User: The target is a single-stranded DNA-binding protein from Bacteroidales.

Target sequence: MDRSFNRIELRGNAGQDARIMQVGDNTVARFSIATNETYKDRSGNLKEETTWHSVTAWSGKGMPDFSRICKGSCVYVLGRLRQNRYTAANGEERTFYEVLATRVKIEEPEMT

Starting binder sequence: QSFIELIKEFVAAEDSKEVIKLAKELLEEAKKDGASKEDISAFYEAINFVMDSNPDPEFRATLSRVRDFAQQLLNQ

A model of the two together, with the target as the first chain:
Amino acid sequence: MDRSFNRIELRGNAGQDARIMQVGDNTVARFSIATNETYKDRSGNLKEETTWHSVTAWSGKGMPDFSRICKGSCVYVLGRLRQNRYTAANGEERTFYEVLATRVKIEEPEMT
Amino acid sequence: QSFIELIKEFVAAEDSKEVIKLAKELLEEAKKDGASKEDISAFYEAINFVMDSNPDPEFRATLSRVRDFAQQLLNQ
């Protein structure tokens, strides 16, 4: 019985236009989205934290035209956290994380 | 396994060692008579796409050499 979960759900704004490439009949897009969170620190002061998320999305059933993702676009993403590994020049193993999207929705501005 | 499917694996790979292995495999396949200029051009663009995601200088230098060979094949 498989009890593990790997699911990431994000809603935020694209930091720049999606980088898009055609591979055969498929399209792949890479973009970042910013999410903002407000919290109070130990002194009671309001702080804002912005987190940047790297997203990779492949075309497929239910996926939008990724060329519509422009800087500032409001984007909803459901996907999985993926670890990417590389060996730095000094031999050190390094990682970075991205979201591999299983759903992407480009949200329309209210009253459009 | 088709050339396009190898490109998809190359773009999707999560490990820089696997990326480099696939890039070299794709170059060897491109030297054979089984890859069209359209396919080799797609490989060239995929190399750029992958390089832009990884800042490591040695990784980028390796892929740049593969890209140069792909360009030579396109110029034939």

Reply: The structures and outcomes here are all predictions, with no affinity measurements behind them.

User: What does the swap F49M do? The binder's F49, in helix 3, lies against the target's R19, M21, V28 and R30, and its backbone hydrogen-bonds to R19.

Reply: This variant ranks far lower than the starting design, which remains the reference. It has no reliable pose, so its new contacts are unknown. Methionine is also hydrophobic, but its flexible chain probably cannot replace a broad, rigid ring on these target strands.

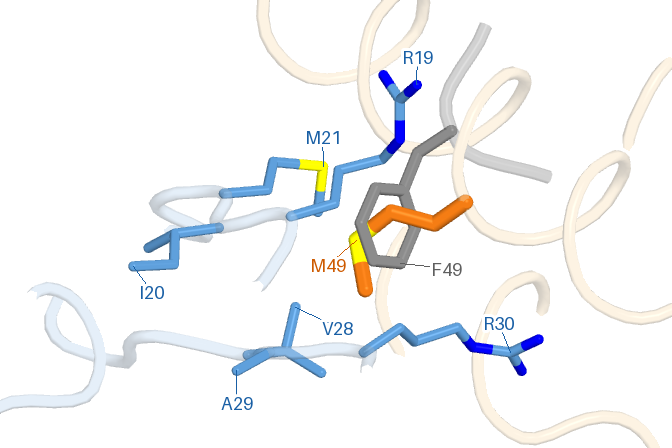
F49M by the target's R19, M21, V28 and R30, with the old side chain gray, the new one orange and target residues blue. Throughout, dashed lines are the polar contacts of just the one model drawn; the text goes by what most predictions agree on, which may be fewer bonds.

User: What about P55Y? This binder loop proline only grazes the target's Y86.

Reply: It is a poorer predicted binder, with no dependable placement. So light a contact explains little, though proline may help hold the loop's shape.

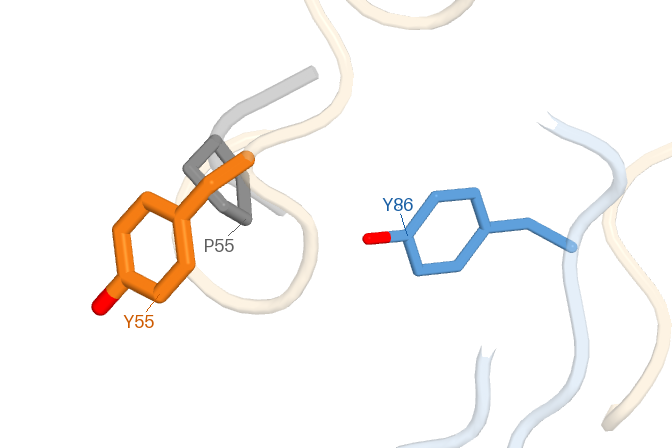
P55Y beside the target's Y86.

User: Suppose K8R, V11W, A46M and D56K come together. In helix 1, K8 meets the target's V23 and hydrogen-bonds to N26, while V11 rests on M21, V28 and W58, its backbone bonded to R30. The binder's A46 touches the target's M21, and D56 contacts Y86, A88 and the backbone of A89.

Reply: The variant underperforms badly in silico and finds no convincing pose. Tryptophan may crowd the space valine fills, but no single swap can be blamed.

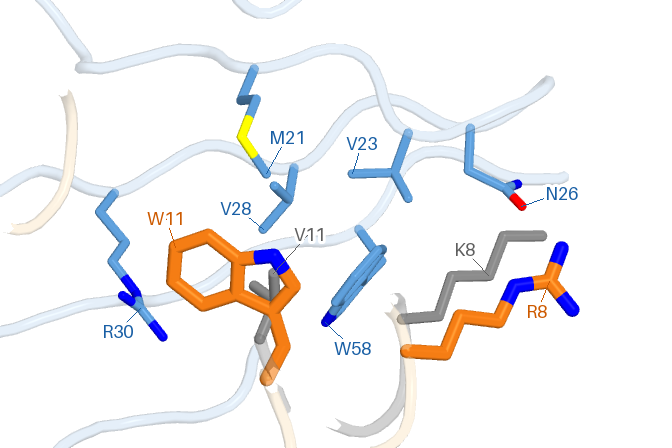
V11W and K8R, overlaid on the reference pose, near the target's M21, V23, N26 and W58.

User: How do D15S, F49I, D52G and N54E fare? Besides F49's contacts, D15 brushes the target's R85, D52 forms a salt bridge with R19, and N54 leans on Y86.

Reply: Together they rank much lower, and the binder's position is uncertain. Removing both the ring and an acid beside the target's R19 could be costly, though the effects cannot be separated.

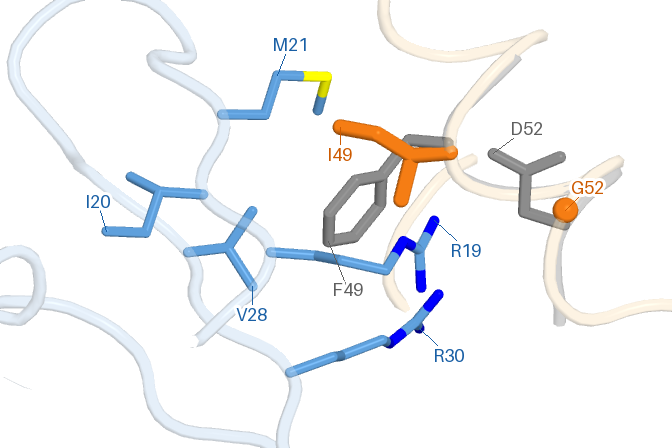
F49I and D52G, overlaid on the reference pose, near the target's R19, M21 and R30.

User: And V11Y, D15E, S16W and E58I? V11 and D15 sit as before. S16 touches the target's Y86 and hydrogen-bonds to the backbones of R85 and T87, while the binder's E58 skims the target's A89.

Reply: This is a far poorer predicted binder, without a trustworthy pose. Large aromatics replace small residues at close contacts, so crowding is one possible cause.

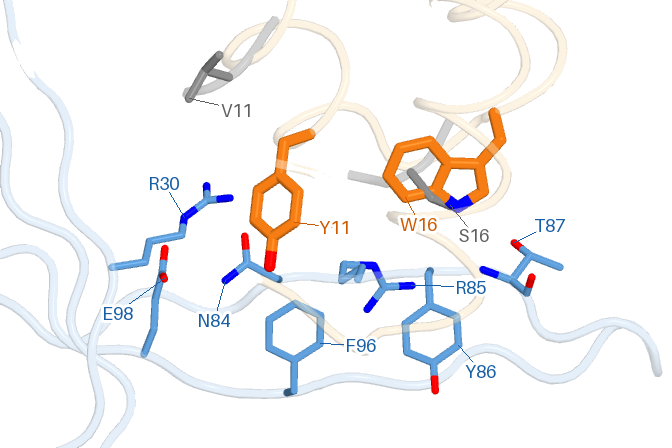
V11Y and S16W, overlaid on the reference pose, with the target's R30, R85, Y86 and T87.

User: What if V11A alone shrinks the side chain facing the target's M21, V28 and W58?

Reply: The ranking falls steeply, and no clear pose emerges. Alanine can still make a backbone hydrogen bond, so the loss suggests that valine's branched side chain matters, probably by filling this hydrophobic patch.

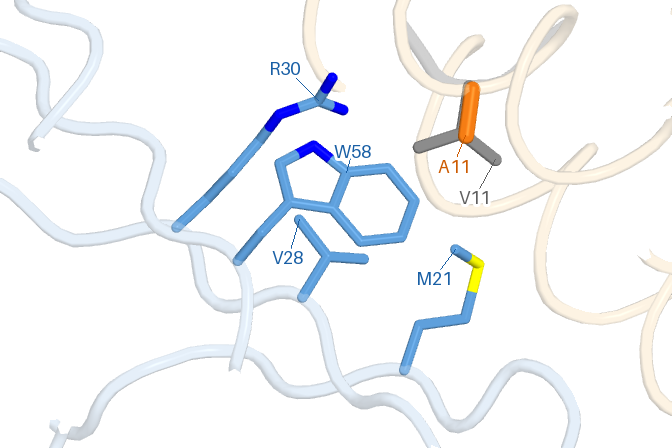
V11A among the target's M21, V28, R30 and W58.

User: Take V11L, E14V, F49Y and E58D. V11, F49 and E58 have their original contacts. The binder's loop residue E14 forms a salt bridge with the target's R82 and a backbone-to-backbone hydrogen bond with R85.

Reply: The variant underperforms in silico, and its placement is unresolved. Leucine and tyrosine resemble the residues they replace, which may point to a demanding fit, but the other swaps could equally be responsible.

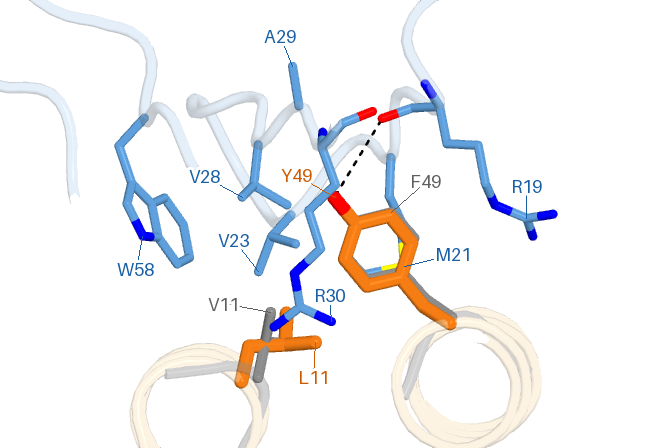
F49Y and V11L near the target's R19, M21, V28 and W58.

User: What happens with E14T alone, at that same link to the target's R82 and R85?

Reply: It is a far better predicted binder and becomes the reference. T14 gives up the salt bridge, keeps the backbone bond to the target's R85 and settles against N84. Elsewhere, the binder's S53 gains a hydrogen bond to the target's R19. The salt bridge is evidently dispensable, and shedding the long acidic side chain may let the loop sit more comfortably along the target's strand.

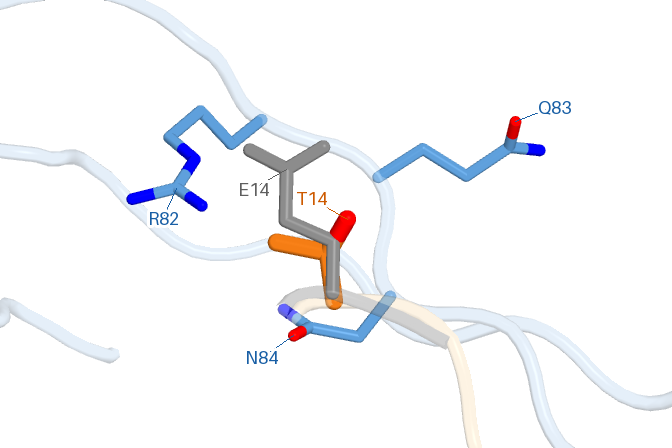
E14T beside the target's R82, Q83 and N84.

User: From there, how about T14Q, E45K, D52P and S53D? T14 lies along the target's N84 and R85. E45 and D52 now only brush M21 and R19, respectively, and S53 hydrogen-bonds to R19 and R30.

Reply: They rank about level with the reference, so none is kept. Q14 retains the bond to the target's R85 and adds hydrogen bonds to R82 and the backbone of Q83. D53 forms salt bridges with the target's R19 and R30, while K45 and P52 remain marginal contacts. The new bonds bring no net gain, perhaps because the swaps offset one another.

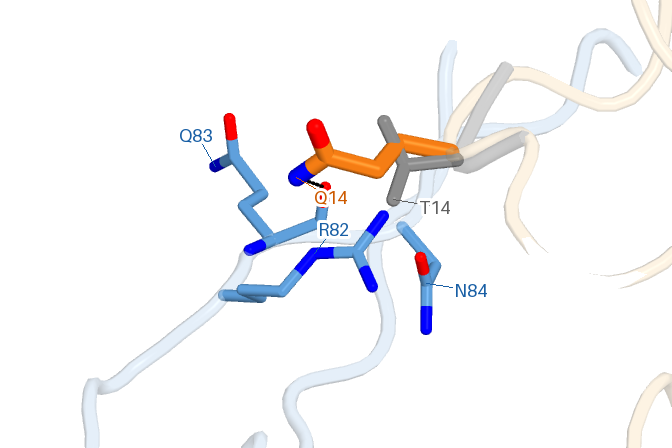
T14Q beside the target's R82, Q83 and N84.

User: What does V11K do? In this reference, V11 touches the target's M21 and W58, with its backbone bonded to R30.

Reply: It underperforms by a wide margin, with no credible pose. Lysine would bring a long, positively charged chain into a hydrophobic spot beside the target's R30, probably a mismatch in both shape and charge.

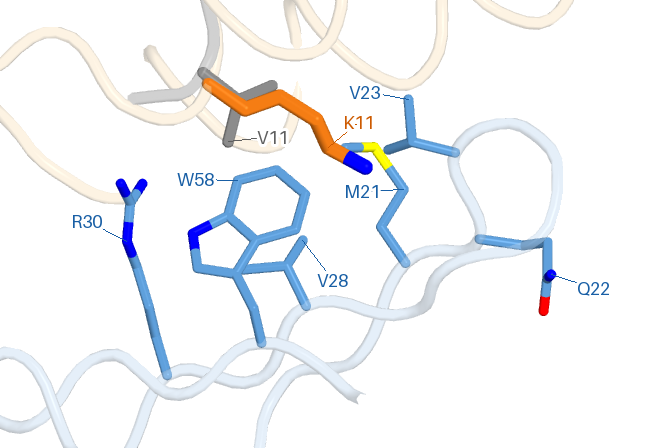
V11K, overlaid on the reference pose, near the target's M21, R30 and W58.

User: And F49N? The ring now covers the target's I20 as well as R19, M21, V28 and R30.

Reply: That gives a much poorer predicted binder, which cannot be placed with confidence. Small, polar asparagine likely leaves bare much of the surface that phenylalanine covers.

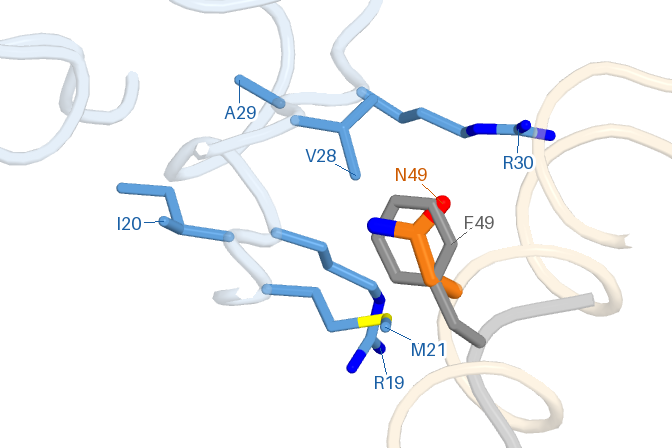
F49N by the target's R19, I20, M21, V28 and R30.

User: How does V11D compare, with an acid replacing the valine by the target's M21, W58 and R30?

Reply: It ranks far lower and lacks a reliable pose. Despite the nearby arginine, burying a charge here is probably costly. Both charges lose, as does alanine, which suggests a need for nonpolar bulk.

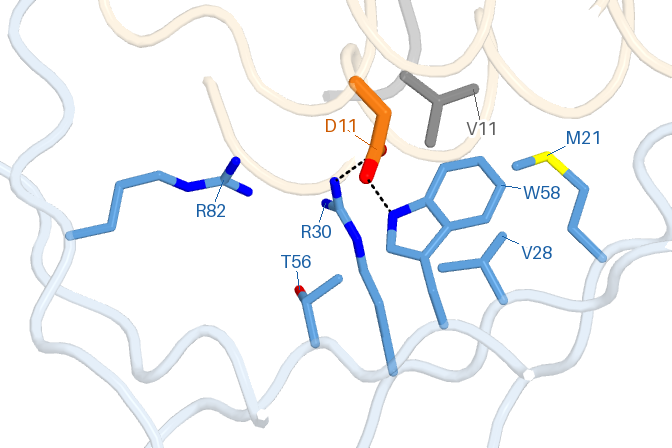
V11D near the target's M21, R30, W58 and R82.

User: Consider V11F, A12L, S53A and E58R. V11 is as before, and A12 lightly touches the target's W58 and R82. S53 hydrogen-bonds to the target's R19 and R30, and E58 rests against A89.

Reply: The set underperforms heavily in silico, leaving the pose undetermined. Phenylalanine may be too large for position 11, and alanine cannot make serine's side-chain hydrogen bonds, but neither effect is isolated.

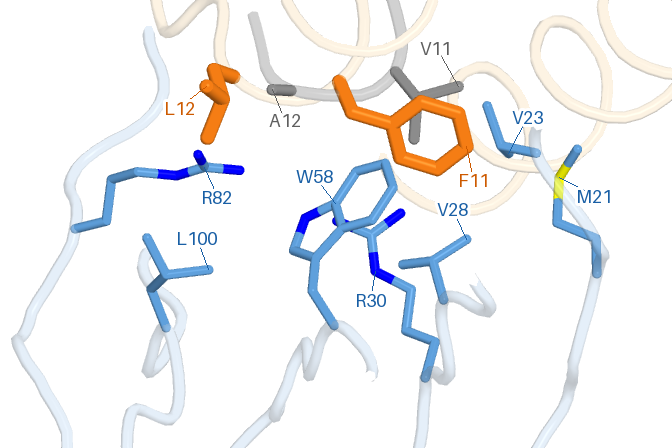
V11F and A12L near the target's M21, W58, R82 and L100.

User: What about A42T? The binder's A42, in helix 3, has no consistent contact with the target.

Reply: This variant outperforms the reference in silico and takes its place, carrying E14T along. T42 reaches the target's V23. Its slightly larger, branched side chain plausibly extends the hydrophobic contact at the edge of the interface.

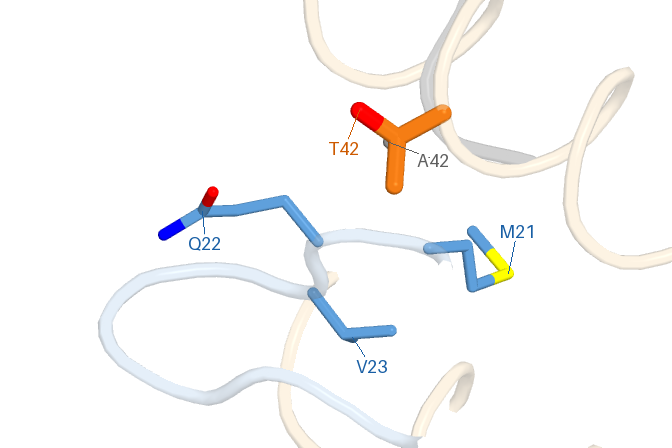
A42T near the target's M21, Q22 and V23.

User: How do A12M, T14G, E29R and S53D do? A12's backbone hydrogen-bonds to the target's R82, T14 lies along N84 and R85, and S53 here bonds only to R30. The binder's E29 makes no lasting contact.

Reply: The result is a better predicted binder, and all these swaps enter the reference. M12 keeps the backbone bond and reaches the target's T56, W58 and L100, while the binder's V11 loses touch with W58. G14 retains only the backbone bond to the target's R85. D53 forms salt bridges with the target's R19 and R30, and the binder's R29 stays clear of the interface.

Methionine filling a largely hydrophobic patch and aspartate pairing with arginines are both plausible gains. Neither is tested alone, however, and S53D also appears in the earlier variant that ranks level.

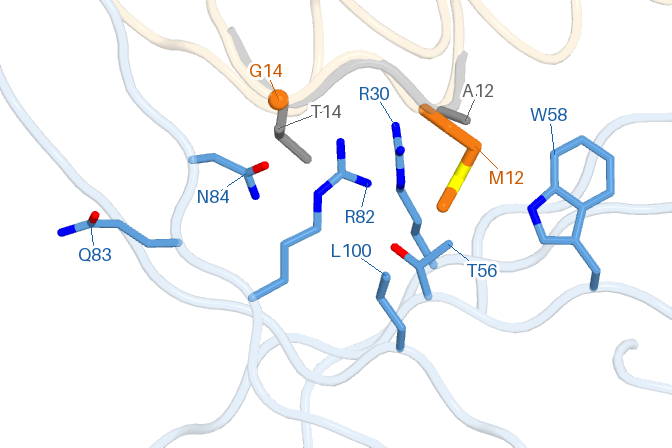
A12M and T14G near the target's T56, W58, R82, N84 and L100.

User: What comes of D15S, D52P, N54L and A70V? D15 grazes the target's R85, D52 has its salt bridge with R19, N54 touches Y86, and A70 has no regular partner.

Reply: The ranking is essentially unchanged, and the reference stays. S15 lies against the target's R85, P52 touches R19 without a salt bridge, and neither L54 nor V70 holds a contact. The binder's P55 gains the target's Y86, and D56 and F59 gain T87. Meanwhile, the binder's K8, D53 and D56 lose their packing against the target's N26, R30 and Y86, respectively. The contacts seem to be rearranged with little net effect.

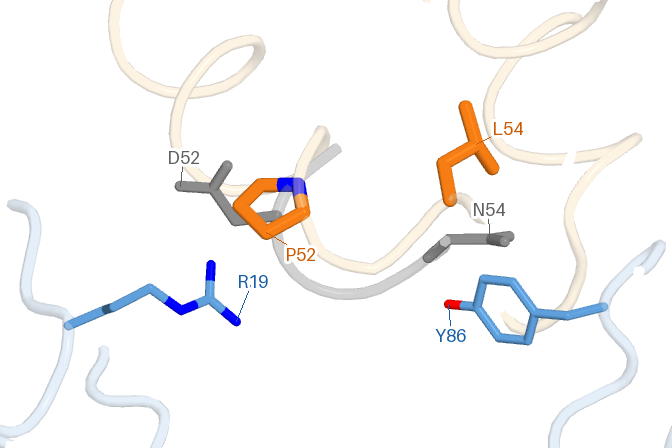
D52P and N54L near the target's R19 and Y86.

User: And F49K, where the ring spans the target's R19, I20, M21, V28 and R30?

Reply: Lysine makes a far poorer predicted binder, with no settled pose. It removes the flat face that methionine and asparagine also lack, and its charge probably repels the target's flanking arginines.

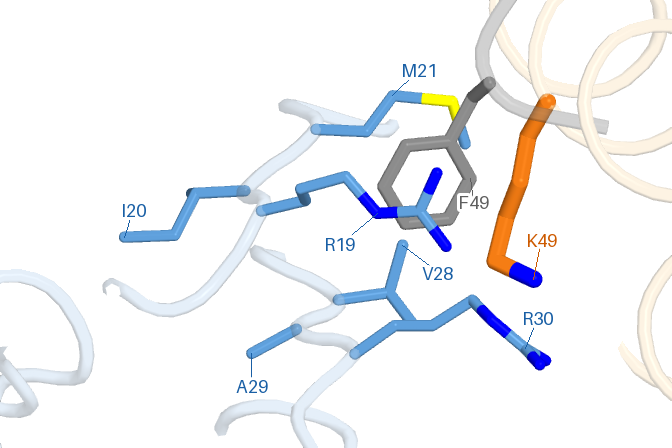
F49K by the target's R19, I20, M21, V28 and R30.

User: What does A61K do? The binder's A61, in helix 4, has no stable contact with the target.

Reply: It ranks about the same and is not kept. K61 finds no partner either, although the binder's E58 loses contact with the target's A89. The position probably lies too far from the interface to matter much.

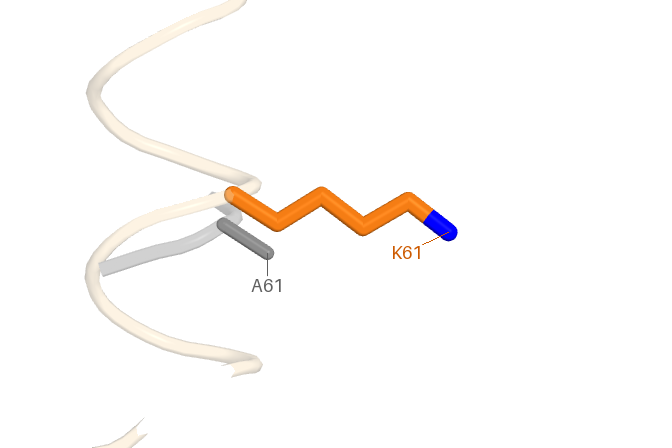
A61K, with no target residue close enough to be drawn.

User: Which design is best overall, and what does this target want from a binder?

Reply: The best carries A12M, E14G (by way of E14T), E29R, A42T and S53D. It ranks far higher than the start and has a confidently predicted interface.

Final binder sequence: QSFIELIKEFVMAGDSKEVIKLAKELLERAKKDGASKEDISTFYEAINFVMDDNPDPEFRATLSRVRDFAQQLLNQ

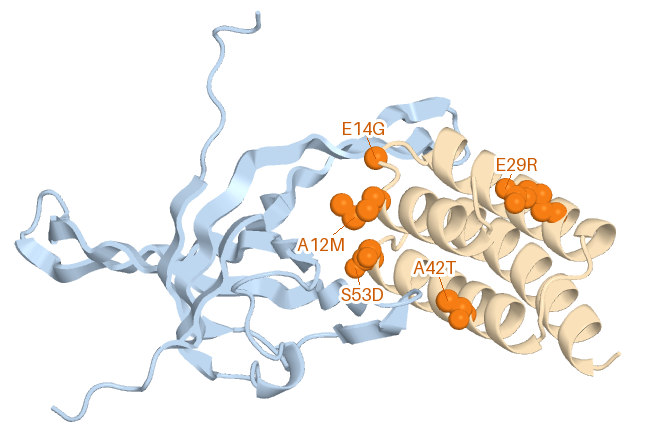
The final complex, with the target pale blue, the binder pale orange and side chains that differ from the start as orange spheres.

The predictions favor keeping phenylalanine at binder position 49, across the target's R19, I20, M21, V28 and R30, and valine at 11. Every variant altering either ranks lower, even though V11's only steady contact in the final model is its backbone bond to the target's R30. Binder residues I4, I7 and K8 cover the target's V23, where threonine at 42 also seems to help, although its contact does not persist in the final model.

Binder positions 14 and 16 hold the target's R85 through backbone bonds. At 14, threonine is strongly favored over glutamate, and glycine is accommodated. With less certainty, since they arrive together, the predictions favor methionine at 12 for the target's T56, W58 and L100, and aspartate at 53 for R19 and R30. They argue against putting a charge at 11, shrinking its side chain, removing the ring at 49, or replacing the loop proline at 55 with tyrosine.